The target is the BQ2448_7271 protein from the fungus Microbotryum, possibly a single domain of it, and the binder is a nanobody. Residues are numbered sequentially along each chain as shown, not by an antibody scheme.

Target sequence: MPVQSIKSEAQYKEIVGASGLTAIQFIAPWDEASKSLAPKFEGYSLSKNFSNVKFYKADINEHEDIGMASGVKNHTFRFLKDGQVKAEFKGDNYAALEASRNCPTGINPLY

Starting nanobody: EVQLVESGGGLVQAGGSLRLSCVASGIDYGLLIMAWYRQPPGNERDWVATIFLDNTEYADSVKGRFTVSRDNAKNTLYLQMNSLEPEDTATYYCWDVVDGIWGQGTLVTVSS

Predicted complex (target, then binder):
Amino acid sequence: MPVQSIKSEAQYKEIVGASGLTAIQFIAPWDEASKSLAPKFEGYSLSKNFSNVKFYKADINEHEDIGMASGVKNHTFRFLKDGQVKAEFKGDNYAALEASRNCPTGINPLY
Amino acid sequence: EVQLVESGGGLVQAGGSLRLSCVASGIDYGLLIMAWYRQPPGNERDWVATIFLDNTEYADSVKGRFTVSRDNAKNTLYLQMNSLEPEDTATYYCWDVVDGIWGQGTLVTVSS
């Protein structure tokens, strides 16, 4: 499905509370990652490999209320499962380093 | 129940290649955010690579030698390892970031 725009705080809250898998690209026009990564994000949303993921984008400059509600200040890629944030990638860093810090005992997260 | 099973490990001479597989079962949503880790004998588990949708990142020690790929139709994550060195000797684990699940690992031994 095409990437859908989030246009209000109310819509944002409904989306982040939804069940299933959700990917949100928070777009910050001052961050070059927003422009370079947007075509890749759109490509993922149209891929059959990711048909079970709901893809959204939110421009935090056009919608400052979403920026405030999400706490996002720069380009951020946020991945949620059943209303819980599972991974977050800031700037142009796609590594799942933030999520790996919550690894089980005996697994050394990246420092 | 989500399960990850690694395979393809073995003994290989330095300069050789191996391809590891990580087969997932019980996942309704596919392999969206996956990582490879390795644990050298007597050491802590180290990050090797991450695949996020179709984007990949690699630890500096493996860049240019290792390649991660995915086949979502088969729910399988691959790690192609080329130009293997003795320091690549480790048990290799796949990690499902979304579900927080580790595989049981596959041993790779690189002899000089």

Every structure and every effect described here was computed from modelled interfaces; none was measured in an experiment.

The first round makes two swaps in the nanobody, I33→R in CDR1 and V98→I in CDR3. The pair is predicted to diminish binding, so the starting nanobody remains the working design. There, I33 rests against the target's F79 and F89, while V98 covers F79 and K81. The model cannot place either replacement reliably. A plausible reason is that R33 brings a positive charge to a greasy, aromatic surface, though the gentler V98→I is not tested separately.

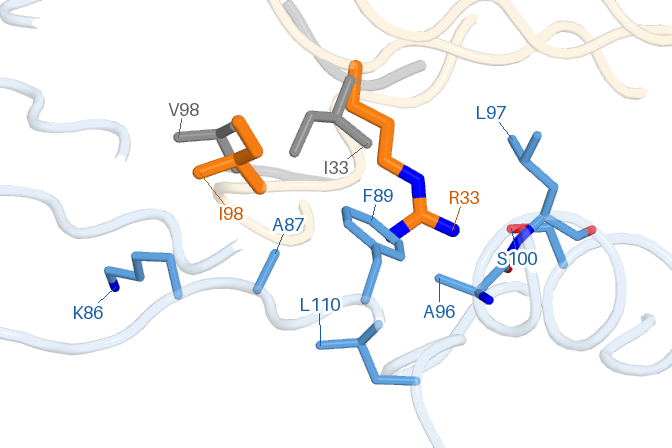
Close-up of I33→R and V98→I, with the old side chains gray, the new ones orange and target residues including K86, F89 and L97 blue. Only one of the repeated predictions is pictured each time, with dashes for its possible hydrogen bonds; only those that persist from model to model count as bonds in the text.

Next come L32→I in CDR1 and T50→N in CDR2. Predicted binding is essentially unchanged, and neither swap is kept. L32 touches the target's L21, F50, V53 and F79; I32 keeps only F50 and F79. N50 exchanges a contact with A95 for one with L97, and the nanobody's W102 loses P104 as the pose shifts. Isoleucine is as hydrophobic as leucine, which may be why the loss of contacts costs so little.

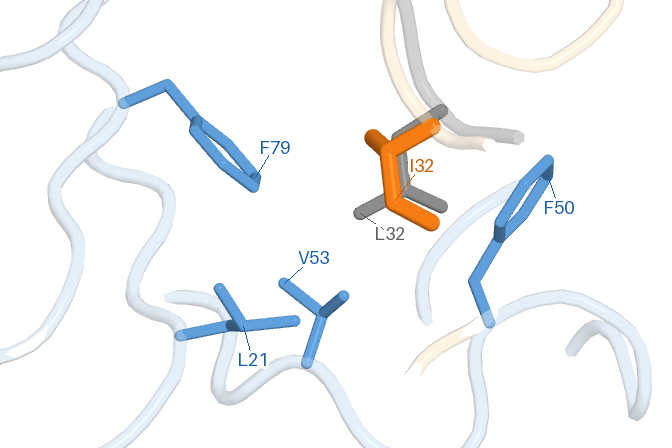
Close-up of L32→I, with target residues L21, F50, V53 and F79.

A single swap follows in CDR3: V97→T. It comes out behind in the prediction, and V97 stays. This valine has only a slight contact with the target's K86, and the threonine cannot be positioned with confidence. So little contact is at stake that the interface does not really explain the drop.

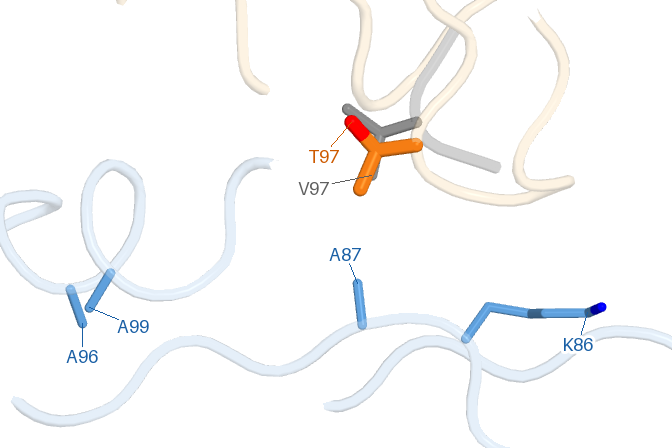
Close-up of V97→T, with target residues K86, A87, A96 and A99.

The fourth round changes two neighbors in CDR2, F52→K and L53→D. The double variant is expected to be a weaker binder and is dropped. In the working design, F52 lies against the target's F77, F79, F89 and Y94, and L53 against Y44, F50 and F55. Neither new side chain settles into a dependable position. The likely problem is charge placed where the target offers mostly aromatic rings, but the two swaps cannot be judged apart.

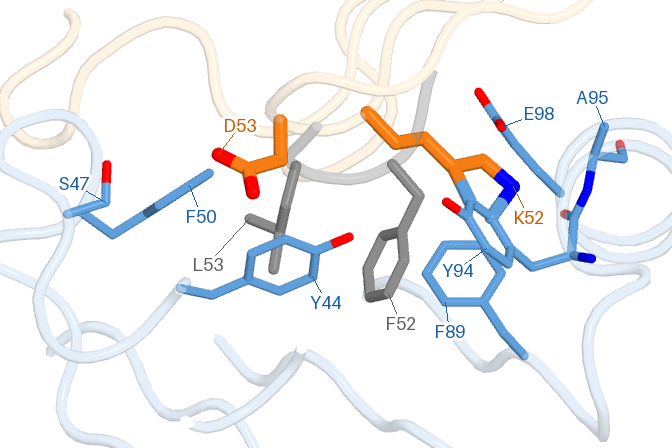
Close-up of F52→K and L53→D, with target residues including Y44, F50, F89 and Y94.

L53→D returns, now with Y29→D in CDR1. Again the prediction is for weaker binding, and the working design stands. Y29 covers the target's L21 and forms a hydrogen bond to N52 through its own backbone; L53 fills the same aromatic site as before. Neither aspartate is placed reliably. Two acids replacing largely hydrophobic contacts would fit the result, although neither is isolated.

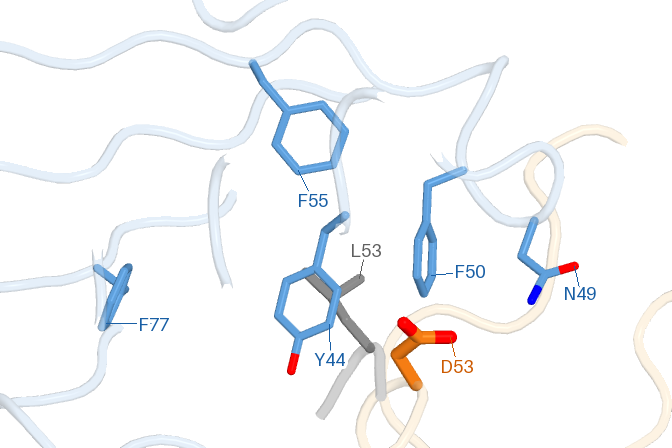
Close-up of L53→D, with target residues Y44, N49, F50, F55 and F77.

Y29 changes again in the sixth round, to W, alongside T50→V in CDR2. The prediction shows no meaningful difference, so both swaps are set aside. W29 spreads over the target's L21, T22, V53, F79 and L80, and the nanobody's D28 gains a salt bridge with K81. Against that, V50 gives up A95 for a glancing touch of Y94, L32 leaves L21, and L53 leaves F50 and F55 while gaining F41. The gains and losses may simply offset each other.

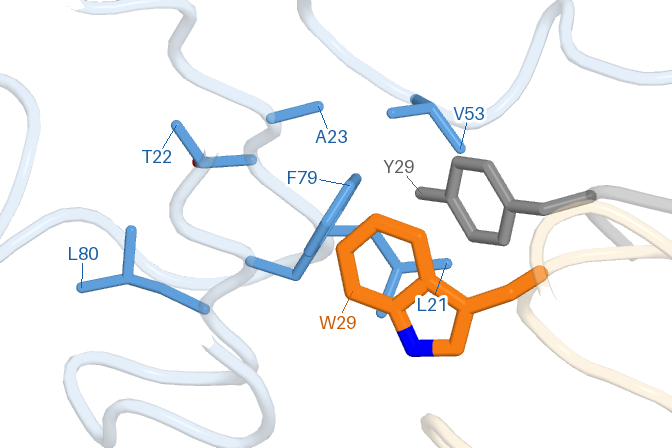
Close-up of Y29→W, the old binder laid onto the new pose, with target residues including L21, V53, F79 and L80.

Two more CDR2 neighbors are swapped next, D54→F and N55→L. Together they are predicted to boost binding, and the pair becomes the working design. D54 meets only the target's F50, whereas F54 reaches L37, K40, F41, Y44 and F77. N55 gives up a hydrogen bond to K40, but L55 keeps Y94 and adds F77 and F89. Replacing polar groups with hydrophobic ones at a surface this aromatic is a reasonable explanation, with the credit shared between the two.

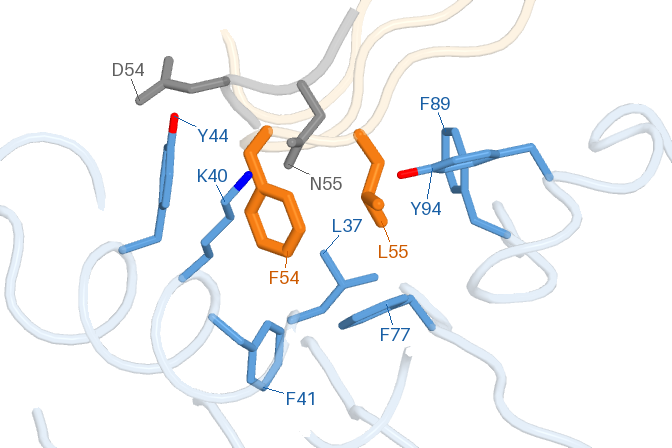
Close-up of D54→F and N55→L, with target residues including K40, F41, Y44, F77 and F89.

L31→D in CDR1 is tried alone. It comes out behind, and L31 is retained. Both the leucine and the aspartate make only a marginal contact with the target's F50. Elsewhere, D28 loses a backbone hydrogen bond to N52, while N72 in the framework gains one to N49 and also touches F50. These changes point in both directions, so the contacts give no clear reason for the result.

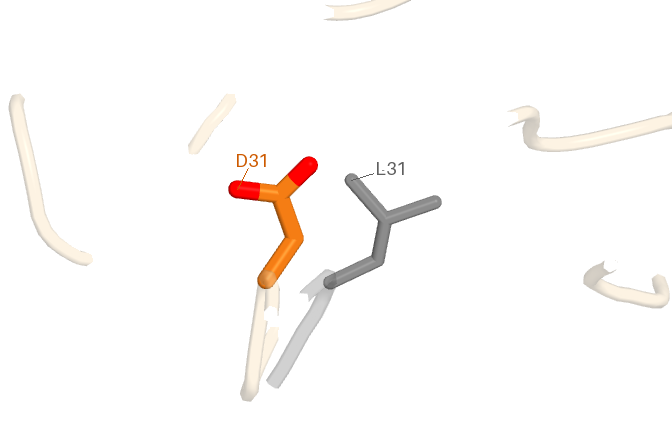
Close-up of L31→D, the old binder laid onto the new pose, with no target residue close enough to be drawn.

The ninth round combines Y29→F in CDR1 with F54→E in CDR2. It is expected to be a weaker binder than the working design, which goes forward unchanged. F29 does well on paper, adding the target's V53 and F79 to L21. E54 forms a salt bridge with K40 but gives up L37, F41, Y44 and F77. One charge pair probably does not repay that lost hydrophobic contact, though the swaps were made together.

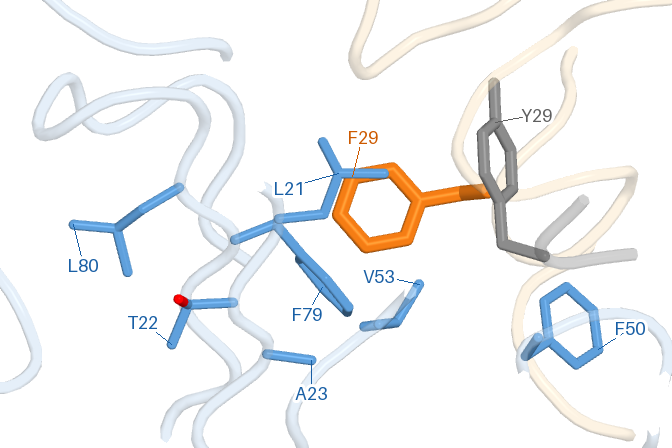
Close-up of Y29→F, the old binder laid onto the new pose, with target residues including L21, F50, V53 and F79.

Now F52→Y in CDR2 is paired with V97→T, the CDR3 swap seen earlier on its own. The combination comes out ahead in the prediction and is carried forward. Y52 still lies against the target's F79 and F89 and trades F77 for A87; T97 keeps the contact with K86. Tyrosine retains the aromatic ring while adding a polar hydroxyl, which may suit this site. V97→T alone looked unfavorable, but in an earlier design, so F52→Y cannot be given all the credit.

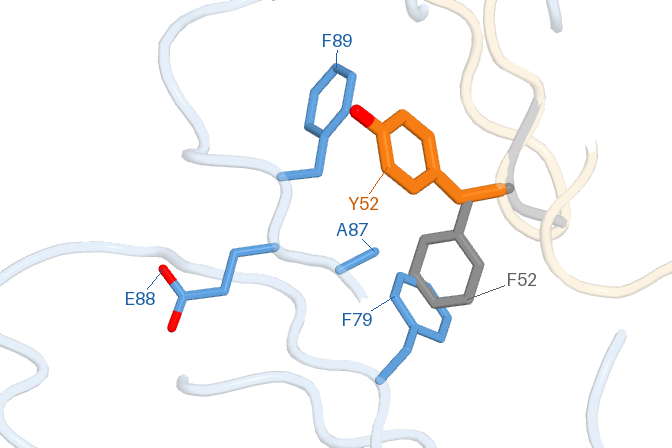
Close-up of F52→Y, the old binder laid onto the new pose, with target residues F79, A87, E88 and F89.

G30→T in CDR1 stands alone, so its effect can be read directly. It is predicted to boost binding, and T30 joins the working design. Glycine has no side chain and only grazes the target's N49 and F50. Threonine touches L21 and F50 and makes a hydrogen bond to N52. That new contact seems to outweigh the loss of D28's hydrogen bonds to N52 and of Y29's contact with L21.

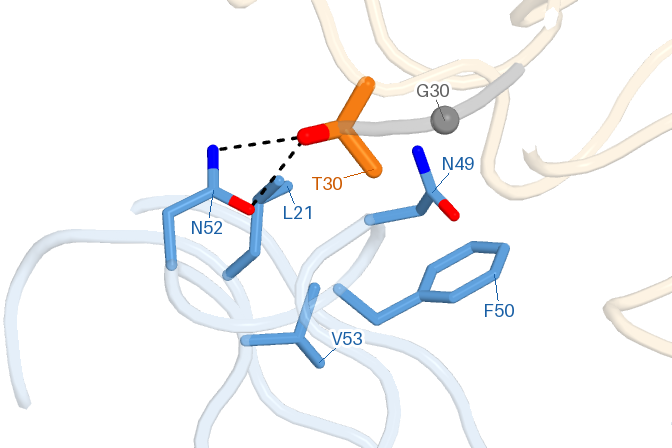
Close-up of G30→T, with target residues L21, N49, F50, N52 and V53.

The twelfth round swaps Y58→E at the end of CDR2 and G100→K in CDR3. Stronger binding is predicted, and both changes are kept. Y58 has no lasting contact with the target, while E58 forms a salt bridge with R101. K100, like the glycine before it, has no steady partner. The new pairing of opposite charges is the likeliest source of the gain, but K100's share is untested.

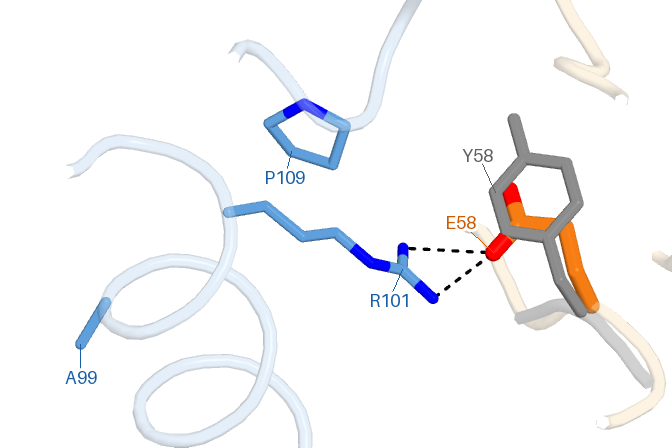
Close-up of Y58→E, with target residues A99, R101 and P109.

L31→F in CDR1 comes with T97→N in CDR3. Predicted binding falls sharply, and the working design stays as it was. F31 touches the target's F50 as lightly as leucine did, and the side chain of N97 even gains a hydrogen bond to the backbone of K86. Meanwhile T30 loses L21, L32 loses F50 and V98 loses K86. Those losses may contribute, but they hardly account for so large a drop.

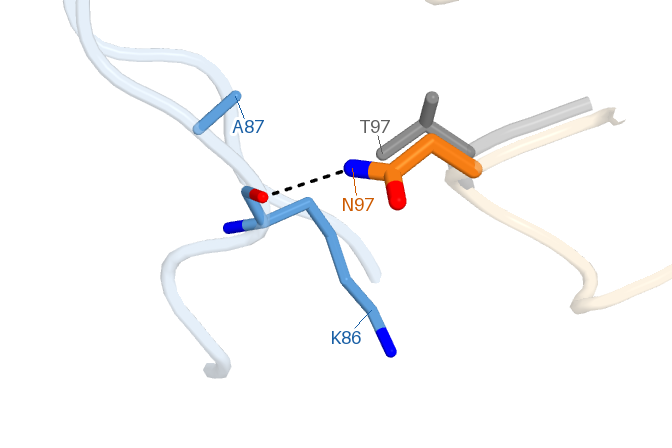
Close-up of T97→N, with target residues K86 and A87.

Position 55 is revisited with L55→Y, together with T97→E. The pair is expected to be a far weaker binder and is rejected. Y55 holds on to the target's F89 and Y94 and picks up L97, but loses F77. E97 makes only slight contact with K86 and forms no salt bridge. Tyrosine may simply be too large for the space leucine fills, with E97's part unresolved.

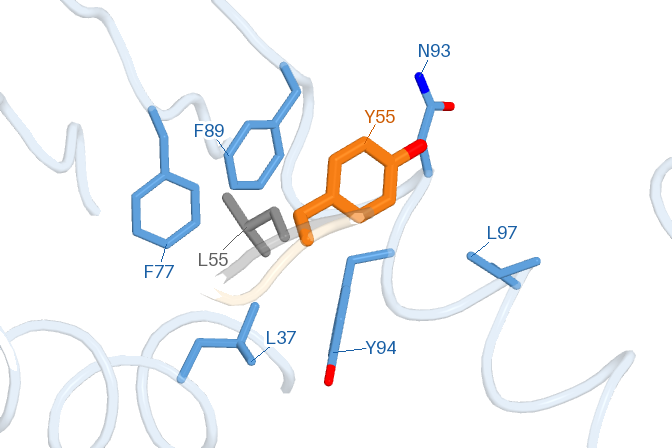
Close-up of L55→Y, with target residues including F77, F89, Y94 and L97.

The same L55→Y swap is then joined by L32→M in CDR1. Again the prediction is much worse, and both leucines stay. M32 contacts the target's L21, V53 and F79 but gives up F50. Y55 now meets only L97, having lost F77, F89 and Y94. The poor fit of a bulkier side chain at position 55 remains a fair inference, though both rounds with Y55 include a second swap.

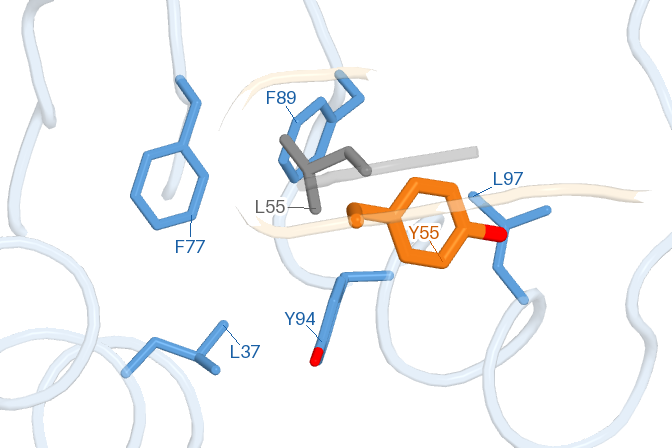
Close-up of L55→Y, with target residues L37, F77, F89, Y94 and L97.

F54→D restores the original aspartate, with nothing else altered. This one swap is predicted to diminish binding severely, and F54 is kept. The phenylalanine sits among the target's K40, F41, Y44 and F77; the aspartate has no reliable placement there. A small, charged side chain cannot replace the hydrophobic contact of an aromatic ring, and here no companion swap blurs the reading.

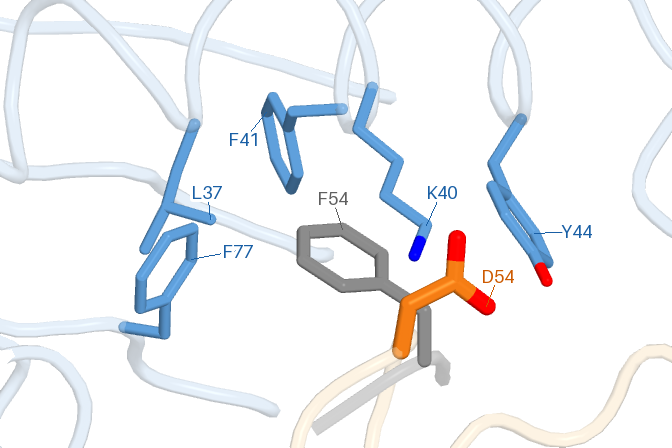
Close-up of F54→D, the variant laid onto the earlier design's pose, with target residues L37, K40, F41, Y44 and F77.

The seventeenth round pairs Y52→N with F54→V, both in CDR2. It comes out far behind, leaving the working design unchanged. N52 merely brushes the target's Y44 and F89, without the tyrosine's hold on F79 and A87. V54 still reaches F41 and F77, adds L37 and a backbone hydrogen bond to K40, but loses Y44. Losing two aromatic rings at once probably matters, in proportions that cannot be separated.

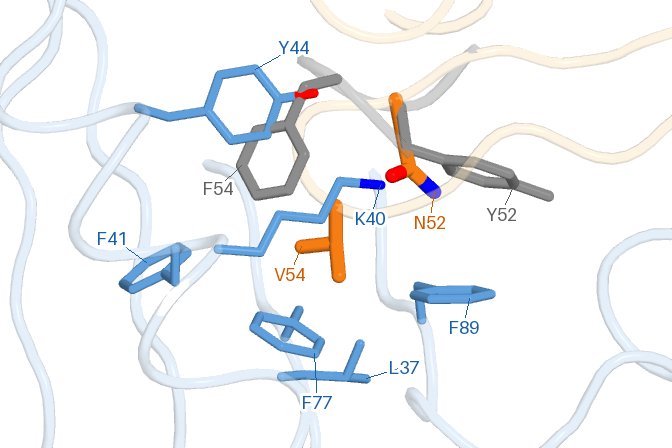
Close-up of Y52→N and F54→V, the old binder laid onto the new pose, with target residues including F41, Y44, F77 and F89.

The best design overall is therefore the one reached with Y58→E and G100→K. It carries seven changes from the start, G30→T, F52→Y, D54→F, N55→L, Y58→E, V97→T and G100→K, and is predicted to bind far more strongly than the starting nanobody.

Final nanobody: EVQLVESGGGLVQAGGSLRLSCVASGIDYTLLIMAWYRQPPGNERDWVATIYLFLTEEADSVKGRFTVSRDNAKNTLYLQMNSLEPEDTATYYCWDTVDKIWGQGTLVTVSS

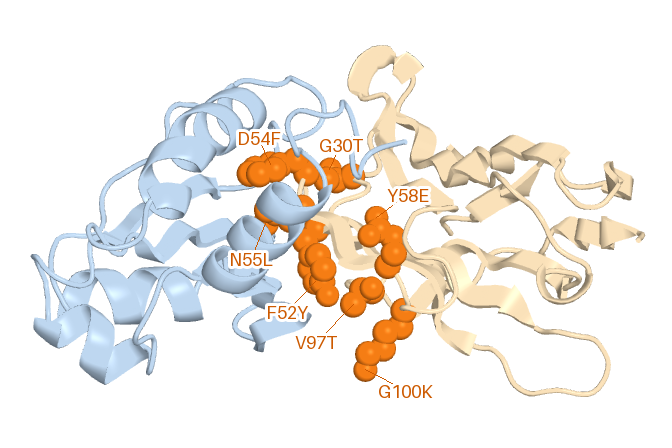
The whole final complex, with the target pale blue, the binder pale orange and the side chains that differ from the start shown as orange spheres.

What this target wants, as far as the predictions go, is a hydrophobic CDR2 set against its aromatic surface. Position 54 carries the clearest lesson: phenylalanine is favored among K40, F41, Y44 and F77, and aspartate is strongly disfavored even as the only change. Leucine looks best at 55, where tyrosine fails twice in company, and at 53, where aspartate does the same. An aromatic residue suits 52, with tyrosine possibly better than phenylalanine. In CDR1, threonine at 30 is favored on its own evidence, and 32 and 33 appear to need hydrophobic side chains. Around the rim, charge can help when it meets its opposite, as E58 does with R101 and D99 with K81. What to avoid is charge facing the aromatic center: even E54's salt bridge with K40 came with a weaker prediction. Positions 31 and 97 are sensitive for reasons the contacts do not reveal, so they are best changed one at a time.